Nanobody mutations against a PadR family regulator

The target is an archaeal PadR family transcriptional regulator: MFNEGKEKPLRRLKRKTTVENLWIYILKLLSEKPMYAYQLNRDIRDRFGFEIGSVSAYIVLYKLKNSGYVDIEWRNEGRPRKYYRITGSGRRLLKEGRAYMKKLIKMLE

The starting binder is a nanobody, numbered sequentially along its chain, as is the target: QVQLAETGGGLVQPGGARTLSCAASESINSFLLMGWYRQAPGKPRELVAEIFKNGIKIYGDSLKGRFTISRDNAANTVNLQMNNLAPEDTALYYCNAESVSRNSYSLYWGQGTQVTVSS

Co-folded model of the target and the binder:
């Protein structure tokens, strides 16, 4: 049996609040403008400072779409282009997620 | 310039099966993903299935279990097996591919192949 490595508590916190909760960062970016899935990978790295795999953004977007938090906006820019956009339900979820994080920080003060 | 060519469309009876194939002008393994979308008259284009370079598959809502996407590296095609077809599956089926390089993103589409399920 492989022994689970001892990950330092801060590293585990960072992982649990970034890559393992990617949906909130995606909703934040989409709250500003519709985007291609590929743009999310680049913008997450550039804006939030962590890397994700190309497939990870598509998987999370699919889950968000199936739950009604994002939708596909088709644009004809010479050919059909697939943009993801946040929905009203997605904006409400983003607001709730931010409020929850603020609550946690306040409780630790 | 990447070209995608769909084959396998046609008329099918309800409950029937059909396999669509998408041939690409370059290696199917050079794309981030390939997939299938469909569009019925008066409806938006919708995801049917996608297959990523690493083999992960994503299916559109309520299509999982009836439709299967796969790669055929020998034929250089991406195939869509459709089972238990119903009239609501009548649509123009498009192959697509997404290619990503350092500062470039491209989305390619085929011209589509019609699948018609008689009522």

All structures and binding outcomes here are computed predictions, and none has been measured.

Does the binder mutation K57I tend to improve or spoil binding to the target?

Prediction: It seems to do neither. In CDR2, neither the charged lysine nor the hydrophobic isoleucine keeps a steady contact with the target, so there is apparently little to gain or lose. The starting design remains the current lead.

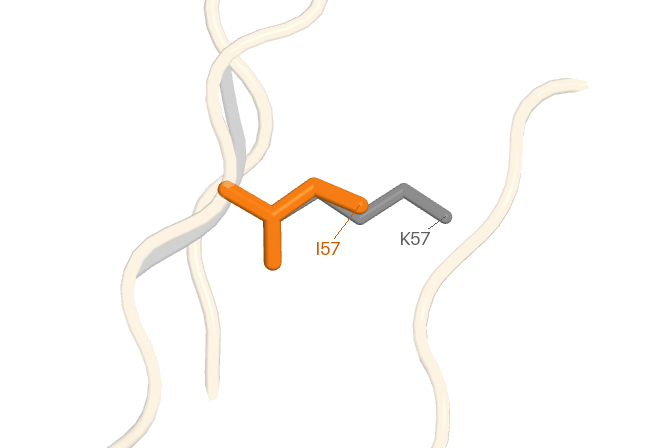
K57I, with no target residue near enough to draw; close-ups show the old side chain in gray, the new in orange and target residues in blue. Only one of the repeated predictions is pictured each time, with dashes for its possible hydrogen bonds; the text goes by what most predictions agree on, which may be fewer bonds.

Does I58F leave binding unchanged?

Prediction: No, binding goes down sharply. The binder's I58, in CDR2, rests against Y58, I59 and Y62 on a target helix, and with phenylalanine the binder cannot be placed reliably. The ring is also hydrophobic but may be too bulky and rigid for this spot. I58 stays.

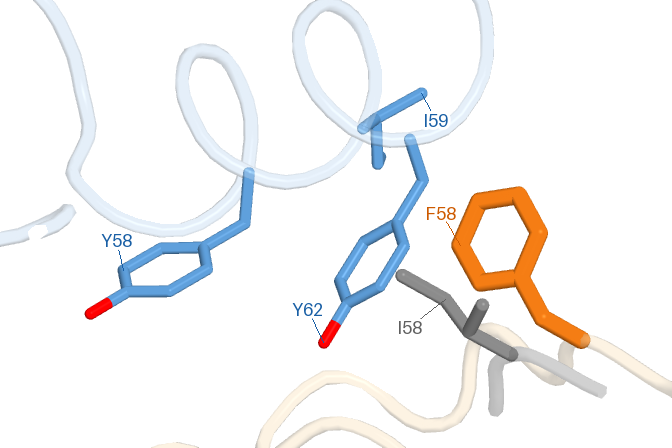
I58F with the target's Y58, I59 and Y62.

Do K53H, V100A and R102P together improve or worsen binding?

Prediction: They improve it. In CDR2, K53 has no steady contact, whereas H53 hydrogen-bonds to the target's S54. In CDR3, shrinking V100 to alanine gives up packing against the target's Y38, and P102 grazes the target's R42 where arginine had no lasting partner. The binder also loses I56's packing against the target's V55 and E98's salt bridge to the target's K82.

The new hydrogen bond may help, but the credit cannot be divided among mutations made together. All three go into the current lead.

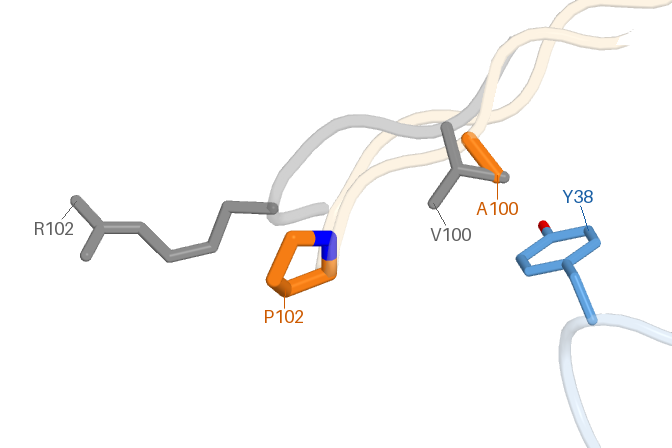
V100A and R102P with the target's Y38.

Will K57I, tried on this new lead, let the binder engage the target more strongly?

Prediction: No, about as strongly. Once again, neither side chain at this CDR2 position holds a contact with the target. The lead keeps K57.

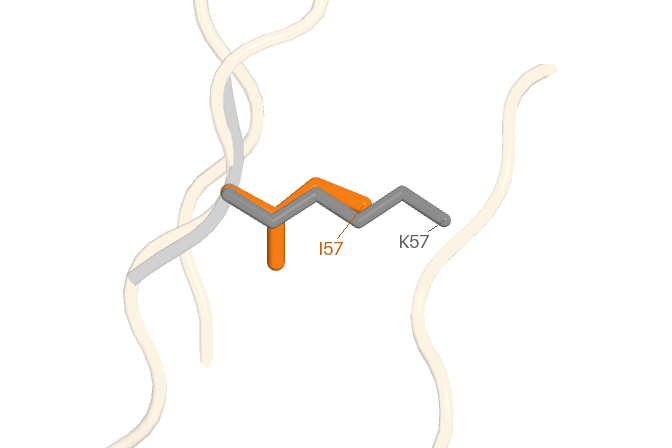
K57I, with no target residue within drawing range.

Does L107D leave the binder binding better or worse than the current lead?

Prediction: Better. The leucine in CDR3 only brushes the target's R79 and P80. Aspartate forms salt bridges with the target's R79 and R81, and a backbone hydrogen bond joins it to R79. A negative charge probably suits this arginine-rich stretch better than a hydrocarbon side chain does. D107 is carried forward.

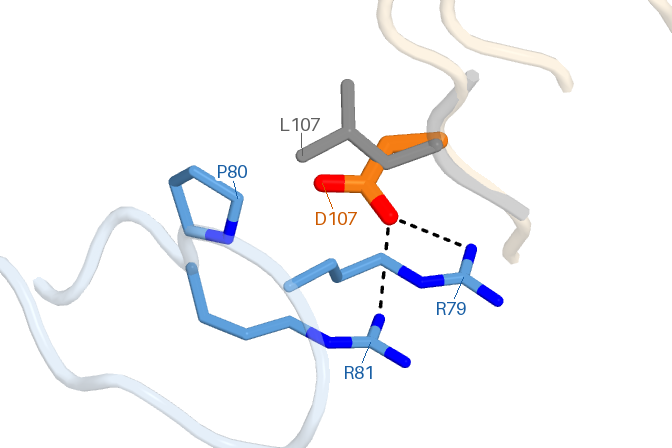
L107D with the target's R79, P80 and R81.

If E98D went into the binder, would the complex be more or less stable?

Prediction: Much less stable. E98, in CDR3, both hydrogen-bonds to the target's Y58 and lies against it. With aspartate, no trustworthy binding pose emerges. The charge is the same but the side chain is one carbon shorter, which suggests that reach matters here. E98 stays.

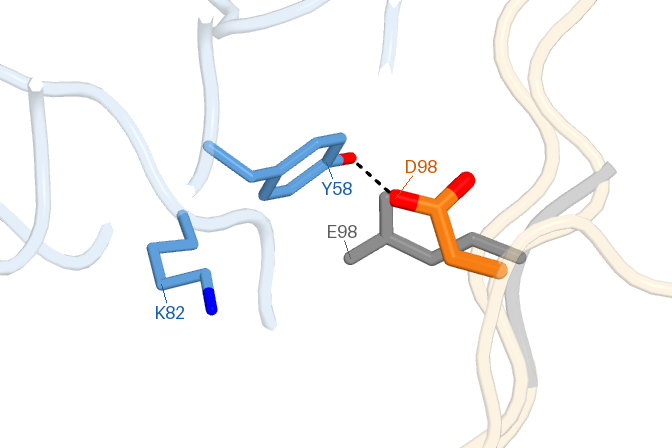
E98D with the target's Y58 and K82.

Does Y59A tend to improve or spoil binding?

Prediction: It seems to do neither. This CDR2 residue hydrogen-bonds to the target's Y62 through its backbone, and alanine keeps that bond. That probably explains why the ring can go at no evident cost. With nothing gained, the lead retains Y59.

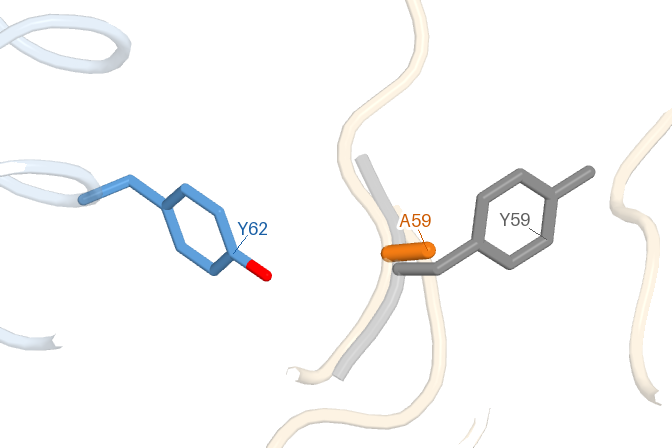
Y59A with the target's Y62.

Does P102Y leave binding unchanged?

Prediction: Yes, essentially unchanged. The CDR3 proline makes only glancing contact with the target's R42, and tyrosine finds no steady partner. So light a touch appears dispensable. The lead keeps P102.

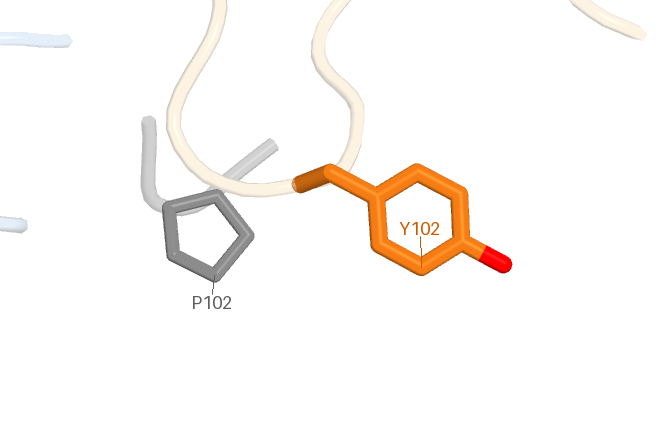
P102Y, with the old binder laid onto the new pose and no target residue near enough to draw.

Do H53K, N103D and Y105E together improve or worsen binding?

Prediction: They worsen it greatly, and the binder's placement becomes uncertain. In the current lead, H53 in CDR2 just skims the target's S54 and V55. In CDR3, N103 has no steady contact, while Y105 leans on the target's Y38. Replacing that aromatic ring with a charged glutamate is a plausible cause, though this trial cannot separate the three mutations. None is kept.

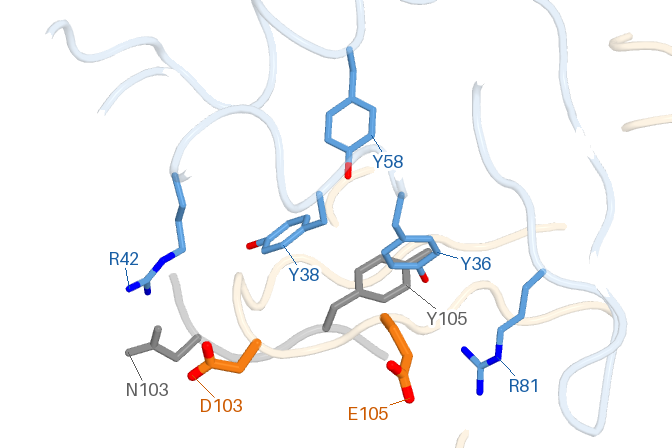
Y105E and N103D with the target's Y36, Y38, R42, Y58 and R81.

Will I56W, P102E and D107G let the binder engage the target more strongly?

Prediction: No, far less strongly, and without a dependable pose. Beforehand, I56 in CDR2 lightly touches the target's V55 and I59, and P102 in CDR3 grazes its R42. Glycine at 107 removes the carboxylate that pairs with the target's R79 and R81. That loss could matter, as could the bulk of tryptophan or the new charge at 102. The lead is unchanged.

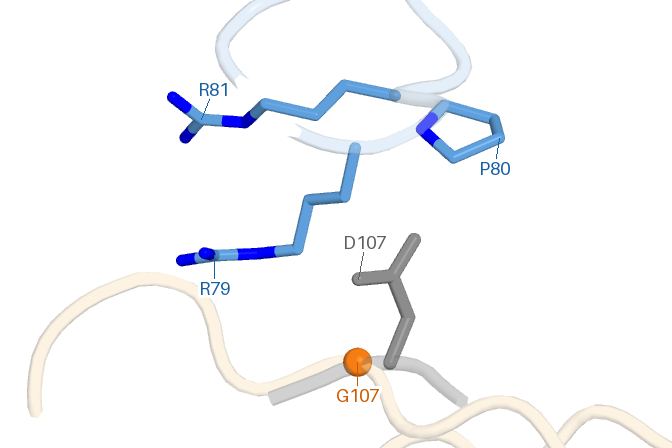
D107G with the target's R79, P80 and R81.

Does Y105L leave the binder binding better or worse than the current lead?

Prediction: Much worse. The CDR3 tyrosine sits against the target's Y38. Leucine instead lies against the target's R81 and makes a backbone hydrogen bond with it, while the binder's D107 loses its salt bridge to the target's R79. The new contacts apparently do not make up for the lost ones. Y105 stays.

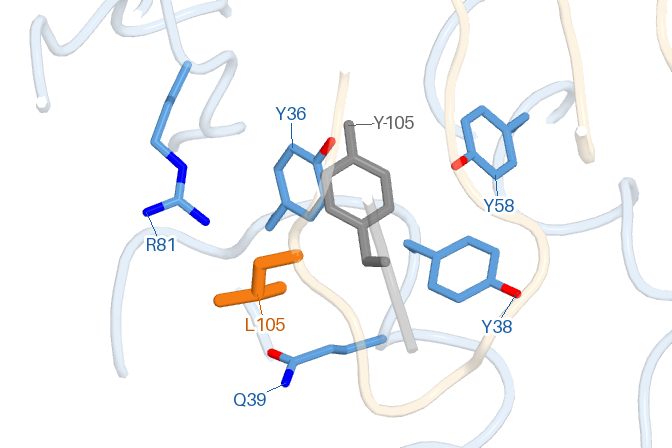
Y105L with the target's Y36, Y38, Q39, Y58 and R81.

If P102R went into the binder, would the complex be more or less stable?

Prediction: About equally stable. Restoring the original CDR3 arginine removes the faint contact with the target's R42, and the binder's D107 loses its backbone hydrogen bond to the target's R79. This suggests that neither contact is essential, and that proline contributed little to the earlier triple mutation's gain. The lead still keeps P102.

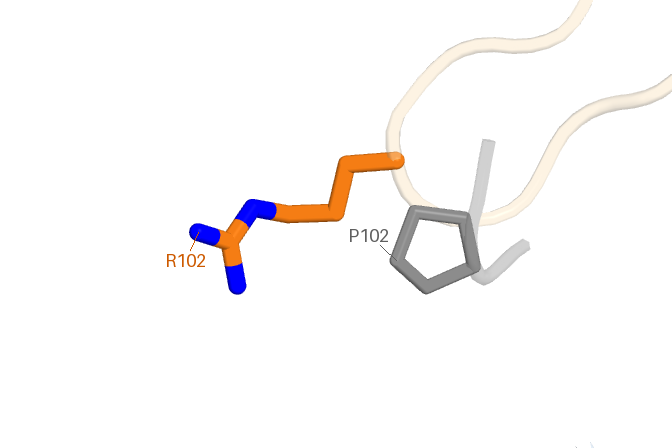
P102R, with the old binder laid onto the new pose and no target residue close enough to show.

Does Y105M tend to improve or spoil binding?

Prediction: It spoils it badly. Methionine gives up the tyrosine's contact with the target's Y38 and only skims its R79 and R81. Leucine and methionine are both hydrophobic and both lose Y38, so this CDR3 position seems to need something more specific, probably a flat aromatic ring. Y105 is retained.

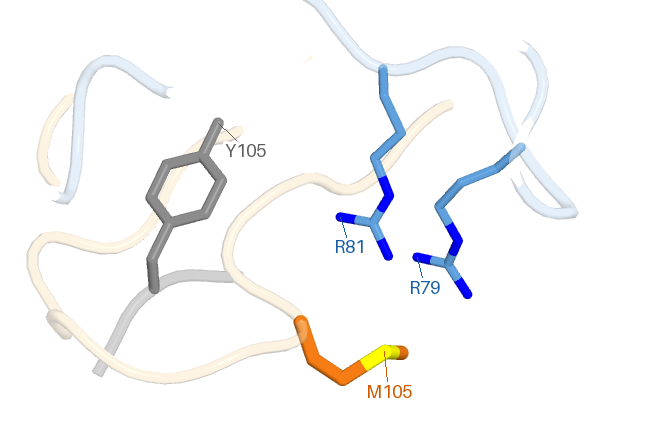
Y105M with the target's R79 and R81, the old binder laid onto the new pose.

Do F52H, I58V and D107S leave binding unchanged?

Prediction: No, binding goes down steeply, and no credible pose remains. In the lead's CDR2, F52 covers the target's V55 and Y58, and I58 meets its I59 and Y62. Histidine is more polar and valine smaller, so both could weaken this hydrophobic packing. In CDR3, serine lacks the charge that pairs D107 with the target's R79 and R81. Any of these could be responsible, and none is kept.

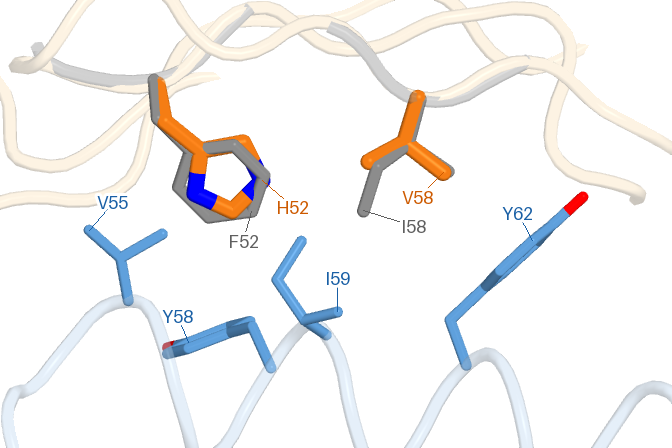
F52H and I58V with the target's V55, Y58, I59 and Y62, the variant laid onto the earlier design's pose.

Do I58R, N103Y and D107Q together improve or worsen binding?

Prediction: They worsen it severely, leaving the complex without a reliable arrangement. Arginine brings a charge to the CDR2 position that meets the target's I59 and Y62. In CDR3, neutral glutamine cannot form salt bridges with the target's R79 and R81, and tyrosine replaces an asparagine with no steady contact. The mutations at 58 and 107 are the likelier causes, but neither is isolated. The lead stands.

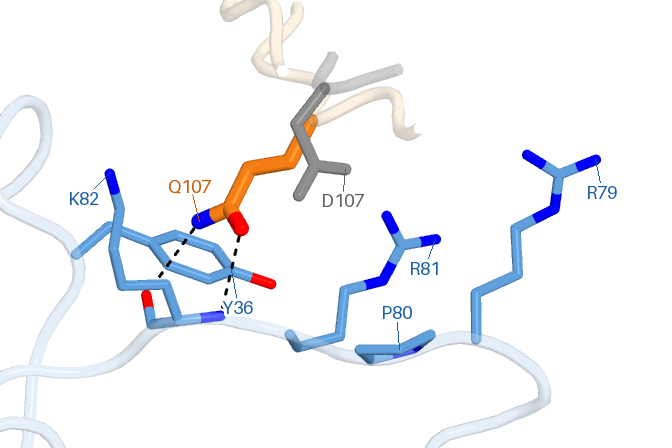
D107Q with the target's Y36, R79, P80, R81 and K82.

Will I58L let the binder engage the target more strongly?

Prediction: Yes, more strongly. Leucine nestles against the target's I59 and Y62, as isoleucine does, and the binder's D107 loses its backbone hydrogen bond to the target's R79. The contacts alone do not explain the gain. Leucine has the same size but branches farther from the backbone, which may fit the helix surface better. L58 joins the current lead.

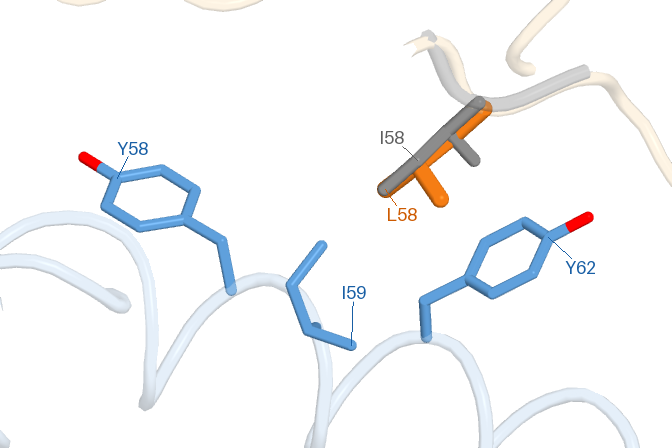
I58L with the target's Y58, I59 and Y62.

Do N54V, P102V and D107Y leave the binder binding better or worse than the current lead?

Prediction: Far worse, with no convincing pose. In the lead, N54 in CDR2 and P102 in CDR3 only brush the target's V55 and Y38, respectively. D107 lies against the target's R79 and forms salt bridges with R79 and R81, which tyrosine cannot do. Every trial that replaces D107 fares poorly, consistent with a need for its charge, although each also changes other positions. These mutations are dropped.

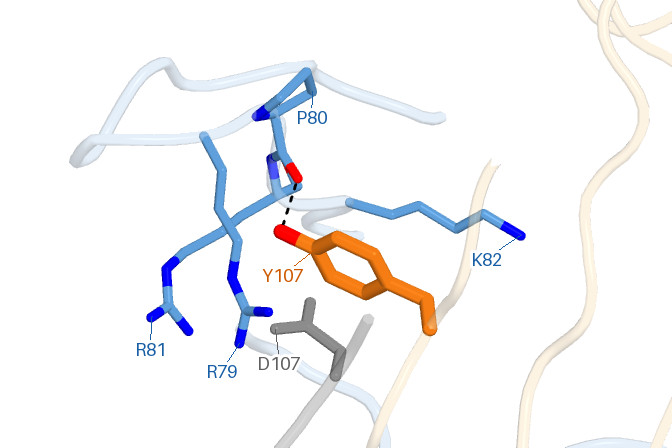
D107Y with the target's R79, P80, R81 and K82.

The best design overall carries K53H, I58L, V100A, R102P and L107D. It is predicted to bind far better than the starting nanobody, with a confidently modelled interface.

Its sequence is: QVQLAETGGGLVQPGGARTLSCAASESINSFLLMGWYRQAPGKPRELVAEIFHNGIKLYGDSLKGRFTISRDNAANTVNLQMNNLAPEDTALYYCNAESASPNSYSDYWGQGTQVTVSS

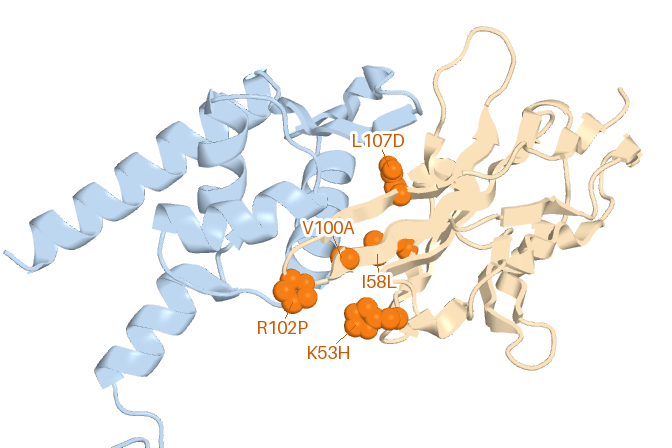
The whole final complex, with the target in pale blue, the binder in pale orange and side chains that differ from the start as orange spheres.

What does this target want from a binder?

Along the target helix bearing V55, Y58, I59 and Y62, the predictions favor well-fitted hydrophobic side chains. The binder's L32, L33, L47, F52 and L58 cover this surface, with leucine preferred at 58 over isoleucine and especially phenylalanine. They also favor glutamate at binder position 98, long enough to hydrogen-bond to the target's Y58. Nearby, the binder's H53 bonds to the target's S54, though its individual value is untested.

Around the target's Y36 and Y38, the predictions favor tyrosine at binder position 105, and beside the target's R79 and R81 they favor aspartate at 107. The binder's framework residues Y37, R45 and W109 gather around the target's W74, P80 and K82, but no trial varies them.

Binder positions 57, 59 and 102 tolerate the single mutations tried, with no predicted gain. The changes to avoid, according to the predictions, are a bulky ring at 58, a shorter acid at 98, a nonaromatic side chain at 105 and, less certainly, loss of the negative charge at 107.